# Mutating a nanobody against YebG

The target is damage-inducible protein YebG, from Gammaproteobacteria.

Target sequence: MAVTALYFSDRDGQDMALKNPDKMLFTTKAEADARDKMLELSEEIMVFLQRRVDNLPDELAEQCALAIAEERDLFQKALKKPELLNEDAE

Starting nanobody, numbered sequentially along the chain: QVQLVESGGGLVQAGGSLRLSCAASGSRFRFSTLGWYRQAPGKQRELVAAISFLGTLAYADSVKGRFTISRDNAKNTVYLQMNSLKPGDTAVYYCNLYYARLGIPNDYWGQGTQVTVSS

Modelled complex:
Amino acid sequence: MAVTALYFSDRDGQDMALKNPDKMLFTTKAEADARDKMLELSEEIMVFLQRRVDNLPDELAEQCALAIAEERDLFQKALKKPELLNEDAE
Amino acid sequence: QVQLVESGGGLVQAGGSLRLSCAASGSRFRFSTLGWYRQAPGKQRELVAAISFLGTLAYADSVKGRFTISRDNAKNTVYLQMNSLKPGDTAVYYCNLYYARLGIPNDYWGQGTQVTVSS
Repeated sequence: MAVTALYFSDRDGQDMALKNPDKMLFTTKAEADARDKMLELSEEIMVFLQRRVDNLPDELAEQCALAIAEERDLFQKALKKPELLNEDAE
Repeated sequence: QVQLVESGGGLVQAGGSLRLSCAASGSRFRFSTLGWYRQAPGKQRELVAAISFLGTLAYADSVKGRFTISRDNAKNTVYLQMNSLKPGDTAVYYCNLYYARLGIPNDYWGQGTQVTVSS
């Protein structure tokens, strides 16, 4: 008999995670922790953008923050080599 | 800290519509998951709908296609549009505000508003 554990970010919360298992339930703690950190970064990016950009609508701030936070490693590298942001673009 | 006040409940005939509202005060509303839960007599409270701070949606299977959750961050208000109501939707509906900070989950609940659907 085997036991399987599923992990989720506390920032998503259990009820939300159970309703979105493909995106919010993980078989490893490391994956759930990575999502938790990405969500934390998303919140901070949204605050930053709406502080620095006048009249930025909530929906656009959300989309921008998520896109950036999901690619944090790419953005970190791009500080030294900006073309990396669009290297795979068509 | 956080206070939640529901409104918009009442008596409606089957097939009708209601719109619930929940106003929040003293909260991290913008960065919280907002939800509606319901509890019928003799049953456990169940999730009806939720919307995350990033706009991710969740619905109970029994309400998909009939209910729509939305949020207005400028007014610190979450809504539940309930269409095509059925007698089985009769319950007390509770507003919920949820967030986690520093590894600590925080749940806040309103006092509830009664929805009664007559046949």

All structures and binding effects here are inferred by computation, and none is measured.

## Trial 1

The binder's Tyr98, in CDR3, hydrogen-bonds to the backbone of target Asp10 and rests against Gly13. What follows from mutating tyrosine 98 to threonine?

The variant is expected to be a far weaker binder, so the starting design remains the parent. It cannot be placed reliably on the target, perhaps because threonine is too short for either contact.

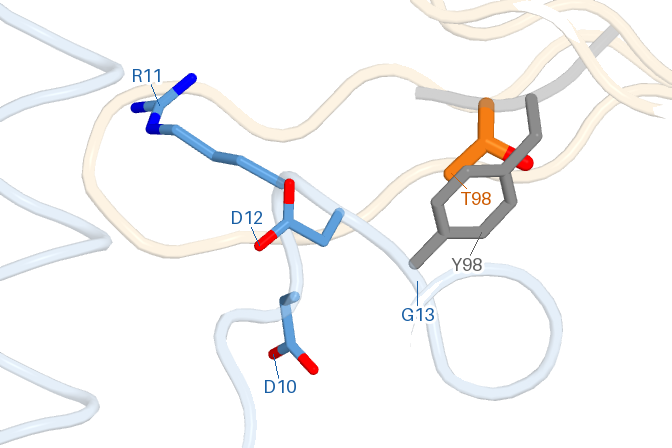
Tyrosine 98 (gray) to threonine (orange), with target Asp10 through Gly13 (blue). Here and below, any dashes link polar atoms that lie close in one sampled model; the text counts only contacts that most of the models share.

## Trial 2

Ala58, in the binder's CDR2, sits against target Met16 and Lys19. How does alanine 58 to glutamine fare?

It comes out far behind in the prediction. No trustworthy binding arrangement emerges, which suggests too little room for the longer, polar side chain.

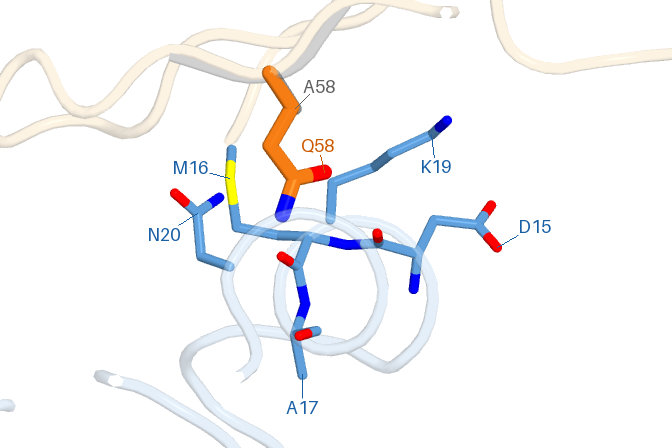
Alanine 58 to glutamine, overlaid on the parent's pose, with target Met16, Lys19 and their neighbors.

## Trial 3

Binder Arg28, in CDR1, forms a salt bridge with target Glu43. What does arginine 28 to methionine do?

A weaker binder is expected. Methionine only grazes Glu43, and binder Phe31 and Phe53 lose their packing against target Met46. The charge pair may help hold those rings in place.

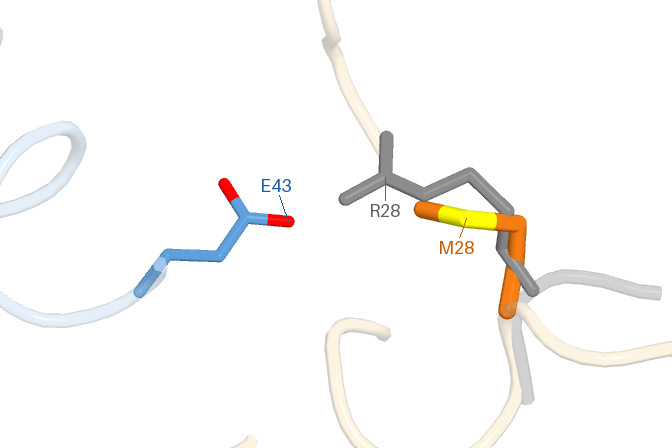
Arginine 28 to methionine, with target Glu43.

## Trial 4

The binder's Pro105, in CDR3, has no lasting contact with the target. What comes of proline 105 to lysine?

This variant comes out ahead in the prediction and becomes the parent. Lys105 lies against target Asp10, where a long, positive side chain probably suits the acidic group.

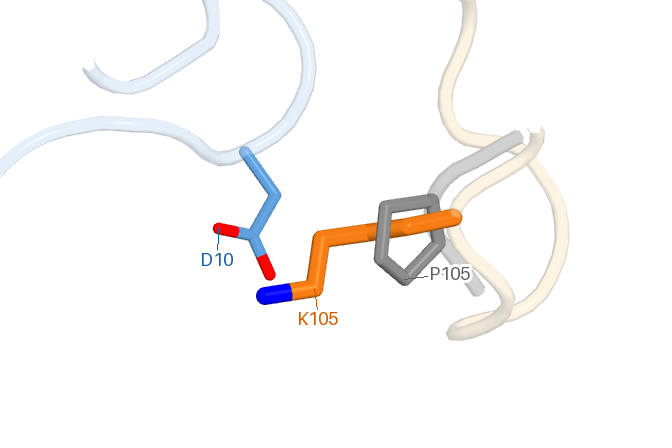
Proline 105 to lysine, with target Asp10.

## Trial 5

In the new parent, Tyr98 still meets the target's Asp10 backbone and Gly13. How does tyrosine 98 to tryptophan compare?

It is expected to be a weaker binder. Tryptophan keeps the Gly13 contact but loses the hydrogen bond, and a new salt bridge from binder Lys105 to target Asp10 apparently cannot compensate.

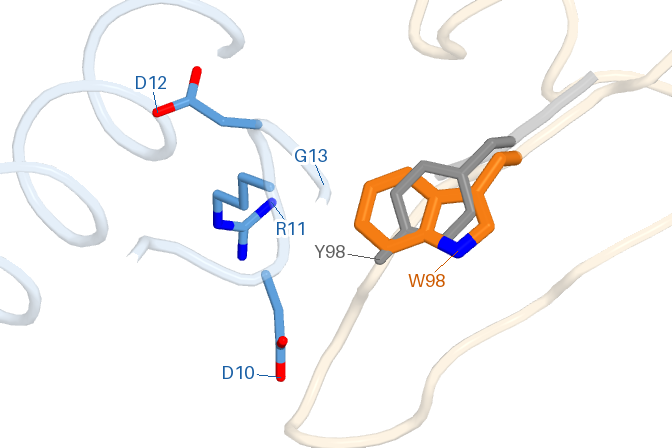
Tyrosine 98 to tryptophan, with target Asp10 through Gly13.

## Trial 6

What if the same binder residue, bonded to target Asp10 and touching Gly13, goes from tyrosine 98 to serine?

The variant falls behind in the prediction. Serine makes no persistent contact, probably for lack of reach, and the backbone hydrogen bond from binder Leu57 to target Asn20 disappears.

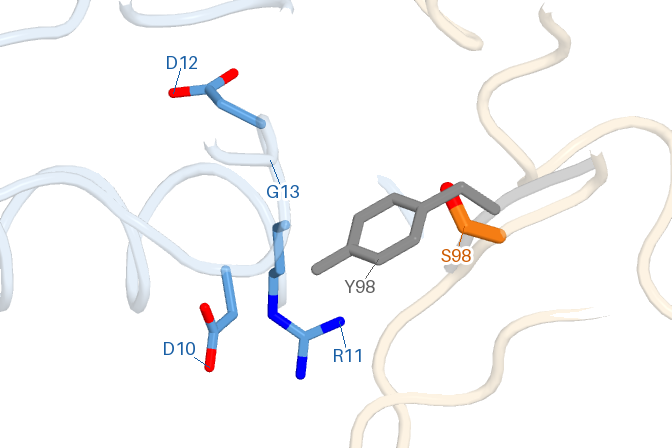
Tyrosine 98 to serine, with target Asp10 through Gly13.

## Trial 7

Binder Thr33, in CDR1, just brushes target Asp12 and Met16. What is the effect of threonine 33 to asparagine?

The prediction is about level, and the parent stays. Asparagine hydrogen-bonds to the backbone of target Arg11 and Asp12, but binder Leu57 loses its bond to target Asn20. Gain and loss may cancel.

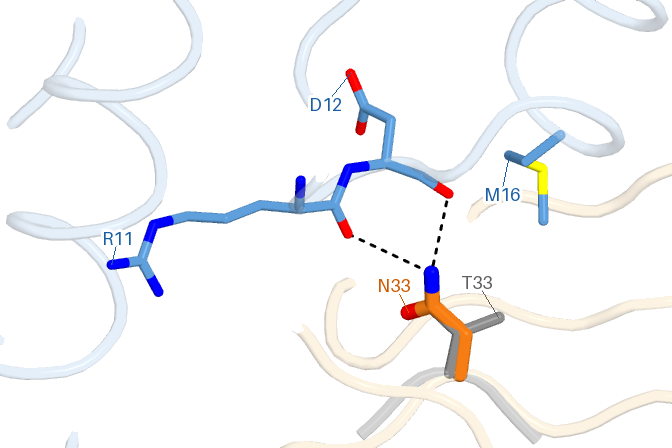
Threonine 33 to asparagine, with target Arg11, Asp12 and Met16.

## Trial 8

Thr56, in the binder's CDR2, leans on target Met24. How does threonine 56 to isoleucine turn out?

Predicted binding is much the same, so threonine stays. Isoleucine also touches Met24, suggesting that either branched side chain serves and the hydroxyl matters little.

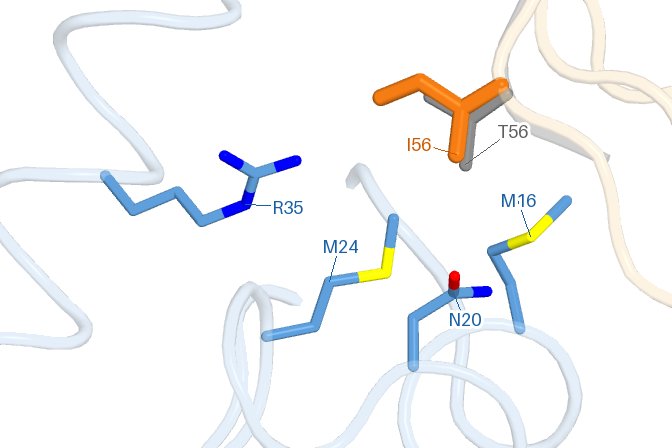
Threonine 56 to isoleucine, with target Met16, Asn20, Met24 and Arg35.

## Trial 9

The binder's Phe31, in CDR1, lies against Glu43, Met46 and Val47 on a target helix. What follows from phenylalanine 31 to glutamate?

The result is expected to be a weaker binder. Glutamate holds none of those contacts, and binder Arg28 loses its salt bridge to Glu43, although binder Arg101 and Lys105 gain bridges to target Glu44 and Asp10, respectively. A negative charge likely suits neither the hydrophobic patch nor its acidic edge.

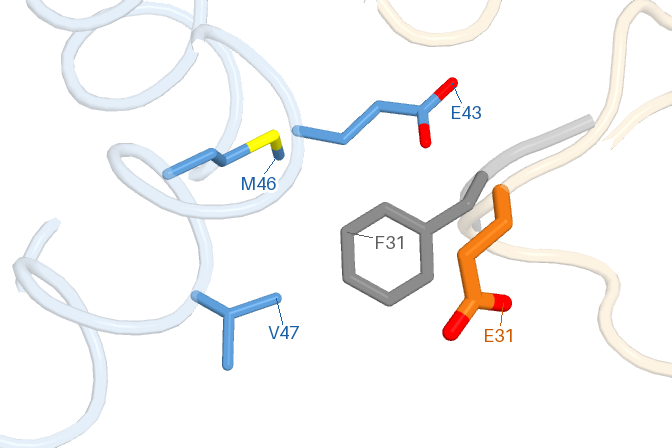
Phenylalanine 31 to glutamate, with target Glu43, Met46 and Val47.

## Trial 10

Binder Tyr98 offers a hydrogen bond to target Asp10 and packing to Gly13. What happens with tyrosine 98 to histidine?

It comes out far behind in the prediction. Histidine keeps both contacts, so they do not explain the drop. Elsewhere, binder Arg101 gains a bridge to target Glu44, while binder Arg28 and Leu57 lose their links to target Glu43 and Asn20. The shorter side chain may force the nanobody to shift.

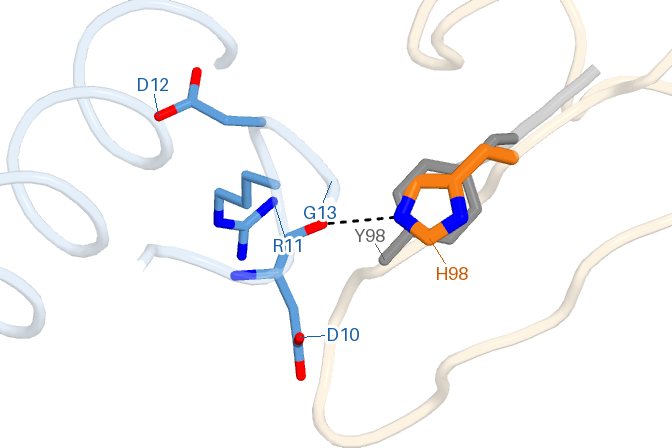
Tyrosine 98 to histidine, with target Asp10 through Gly13.

## Trial 11

Leu57, in the binder's CDR2, makes a backbone hydrogen bond to target Asn20. What does leucine 57 to phenylalanine do?

The two roughly tie in the prediction, and leucine is retained. The bond persists, presumably because it does not depend on the side chain.

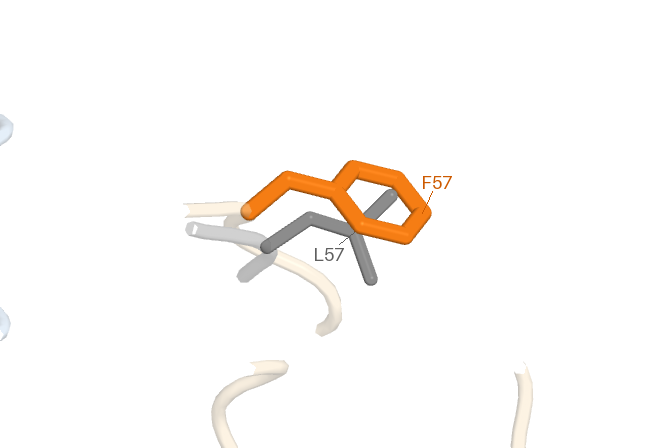
Leucine 57 to phenylalanine, with no target residue near enough to draw.

## Trial 12

Binder Leu102, in CDR3, makes only glancing contact with target Arg11. How does leucine 102 to methionine fare?

Expected binding is about unchanged, and the parent stands. Methionine finds no regular partner, so this position probably contributes little.

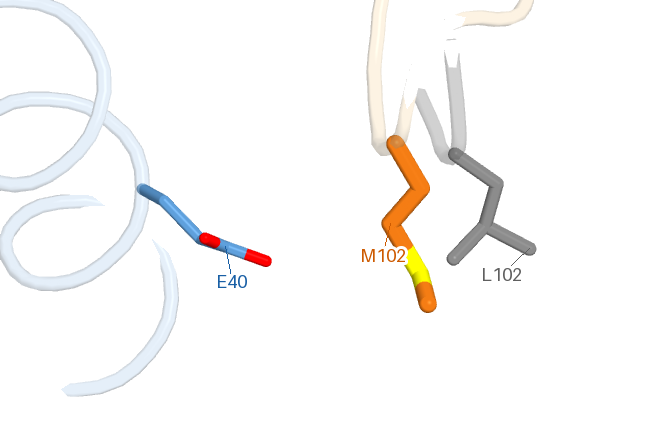
Leucine 102 to methionine, with target Glu40.

## Trial 13

The parent still uses Tyr98 against the target's Asp10 backbone and Gly13. What comes of tyrosine 98 to lysine?

A far weaker binder is expected. Its placement on the target is uncertain, but a flexible, charged chain is plausibly a poor substitute for tyrosine's flat ring and hydroxyl, even beside an acidic loop.

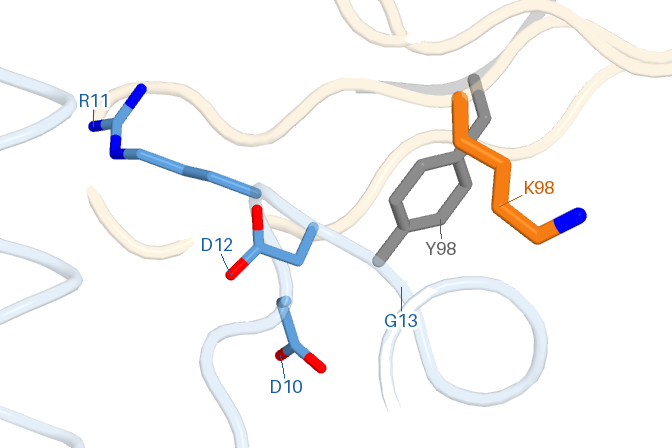
Tyrosine 98 to lysine, with target Asp10 through Gly13.

## Trial 14

Lys105, in the binder's CDR3, rests against target Asp10. What is the effect of lysine 105 to phenylalanine?

The variant lands far behind in the prediction. The ring makes no stable contact, probably because it offers aspartate no complementary charge. Binder Arg28 and Phe53 lose contacts with target Glu43 and Met46, respectively, while binder Arg30 settles against Met46. Binder Arg101 gains a bridge to target Glu44 but also nears the target's like-charged Arg11.

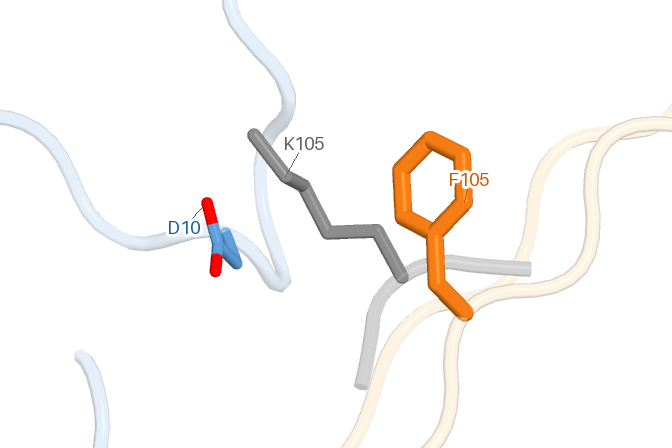
Lysine 105 to phenylalanine, with target Asp10.

## Trial 15

Binder Ser52, in CDR2, lightly touches target Met16. How does serine 52 to aspartate compare?

It is expected to be a stronger binder and becomes the parent. Asp52 sits near the like-charged target Asp12, which does not explain the gain. The benefit may be indirect: binder Phe53 gains packing against target Arg11 and Leu39, and binder Tyr99 against Arg11, although binder Ala100 loses a backbone hydrogen bond to that arginine.

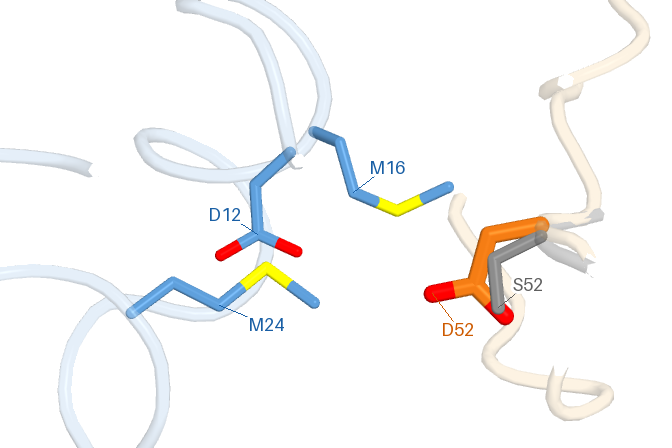
Serine 52 to aspartate, with target Asp12, Met16 and Met24.

## Trial 16

With Asp52 in place, binder Tyr98 still contacts target Asp10 and Gly13. What does tyrosine 98 to serine do in this parent?

It comes out far behind in the prediction. Serine again seems too short to engage the target, and binder Phe53 loses its packing against target Arg11, Leu39 and Ser42. New contacts from binder Leu54, Asp61 and Ala100 to target Leu66, Lys19 and Arg11, respectively, apparently cannot make up the difference.

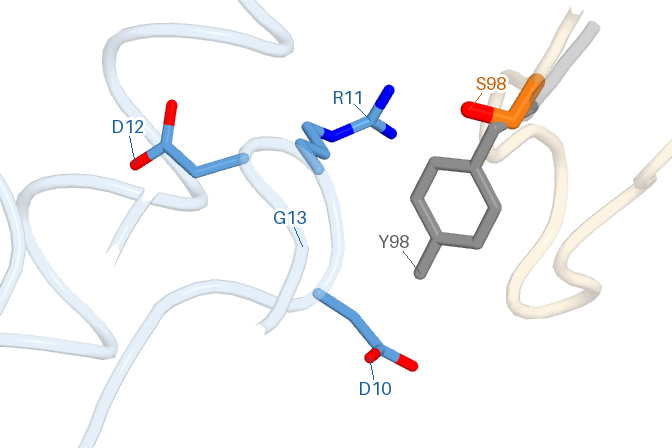
Tyrosine 98 to serine, with target Asp10 through Gly13.

## What the predictions favor

The best design comes from trial 15 and carries proline 105 to lysine and serine 52 to aspartate. It is expected to be a far stronger binder than the starting nanobody, and its interface is modelled with confidence.

Final sequence: QVQLVESGGGLVQAGGSLRLSCAASGSRFRFSTLGWYRQAPGKQRELVAAIDFLGTLAYADSVKGRFTISRDNAKNTVYLQMNSLKPGDTAVYYCNLYYARLGIKNDYWGQGTQVTVSS

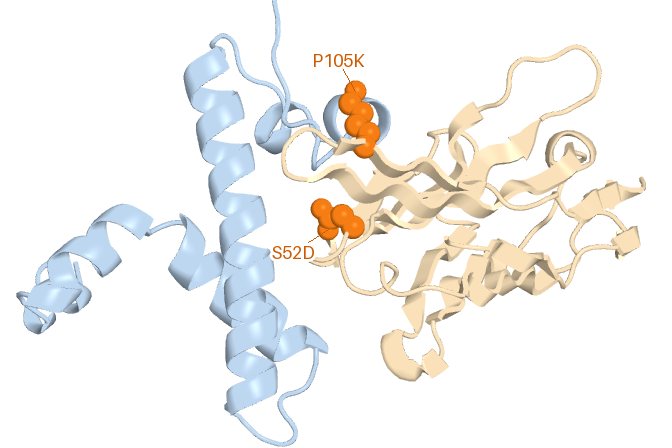
The final complex, with YebG pale blue, the nanobody pale orange, and its Asp52 and Lys105 side chains as orange spheres.

At the target's loop from Asp10 to Gly13, the predictions favor tyrosine at binder position 98 over every replacement tried, and lysine at 105, which forms a salt bridge with Asp10 in the final model. They also prefer aspartate to serine at binder position 52, possibly through its effect on nearby packing.

Along the target helix around Glu43 and Met46, the favored design pairs aromatic packing from Phe31 and Phe53 with positive charge. Its Arg101 bridges target Glu40, Glu43 and Glu44, though neither Arg101 nor Phe53 is tested by mutation. Arginine is preferred to methionine at binder position 28, even though its bridge is absent from the final model.

The mutations tried at binder positions 33, 56, 57 and 102 make little difference. The predictions argue against replacing Tyr98, enlarging the small Ala58 to glutamine, putting an acid at 31, or trading the positive charges at 28 and 105 for hydrophobic side chains.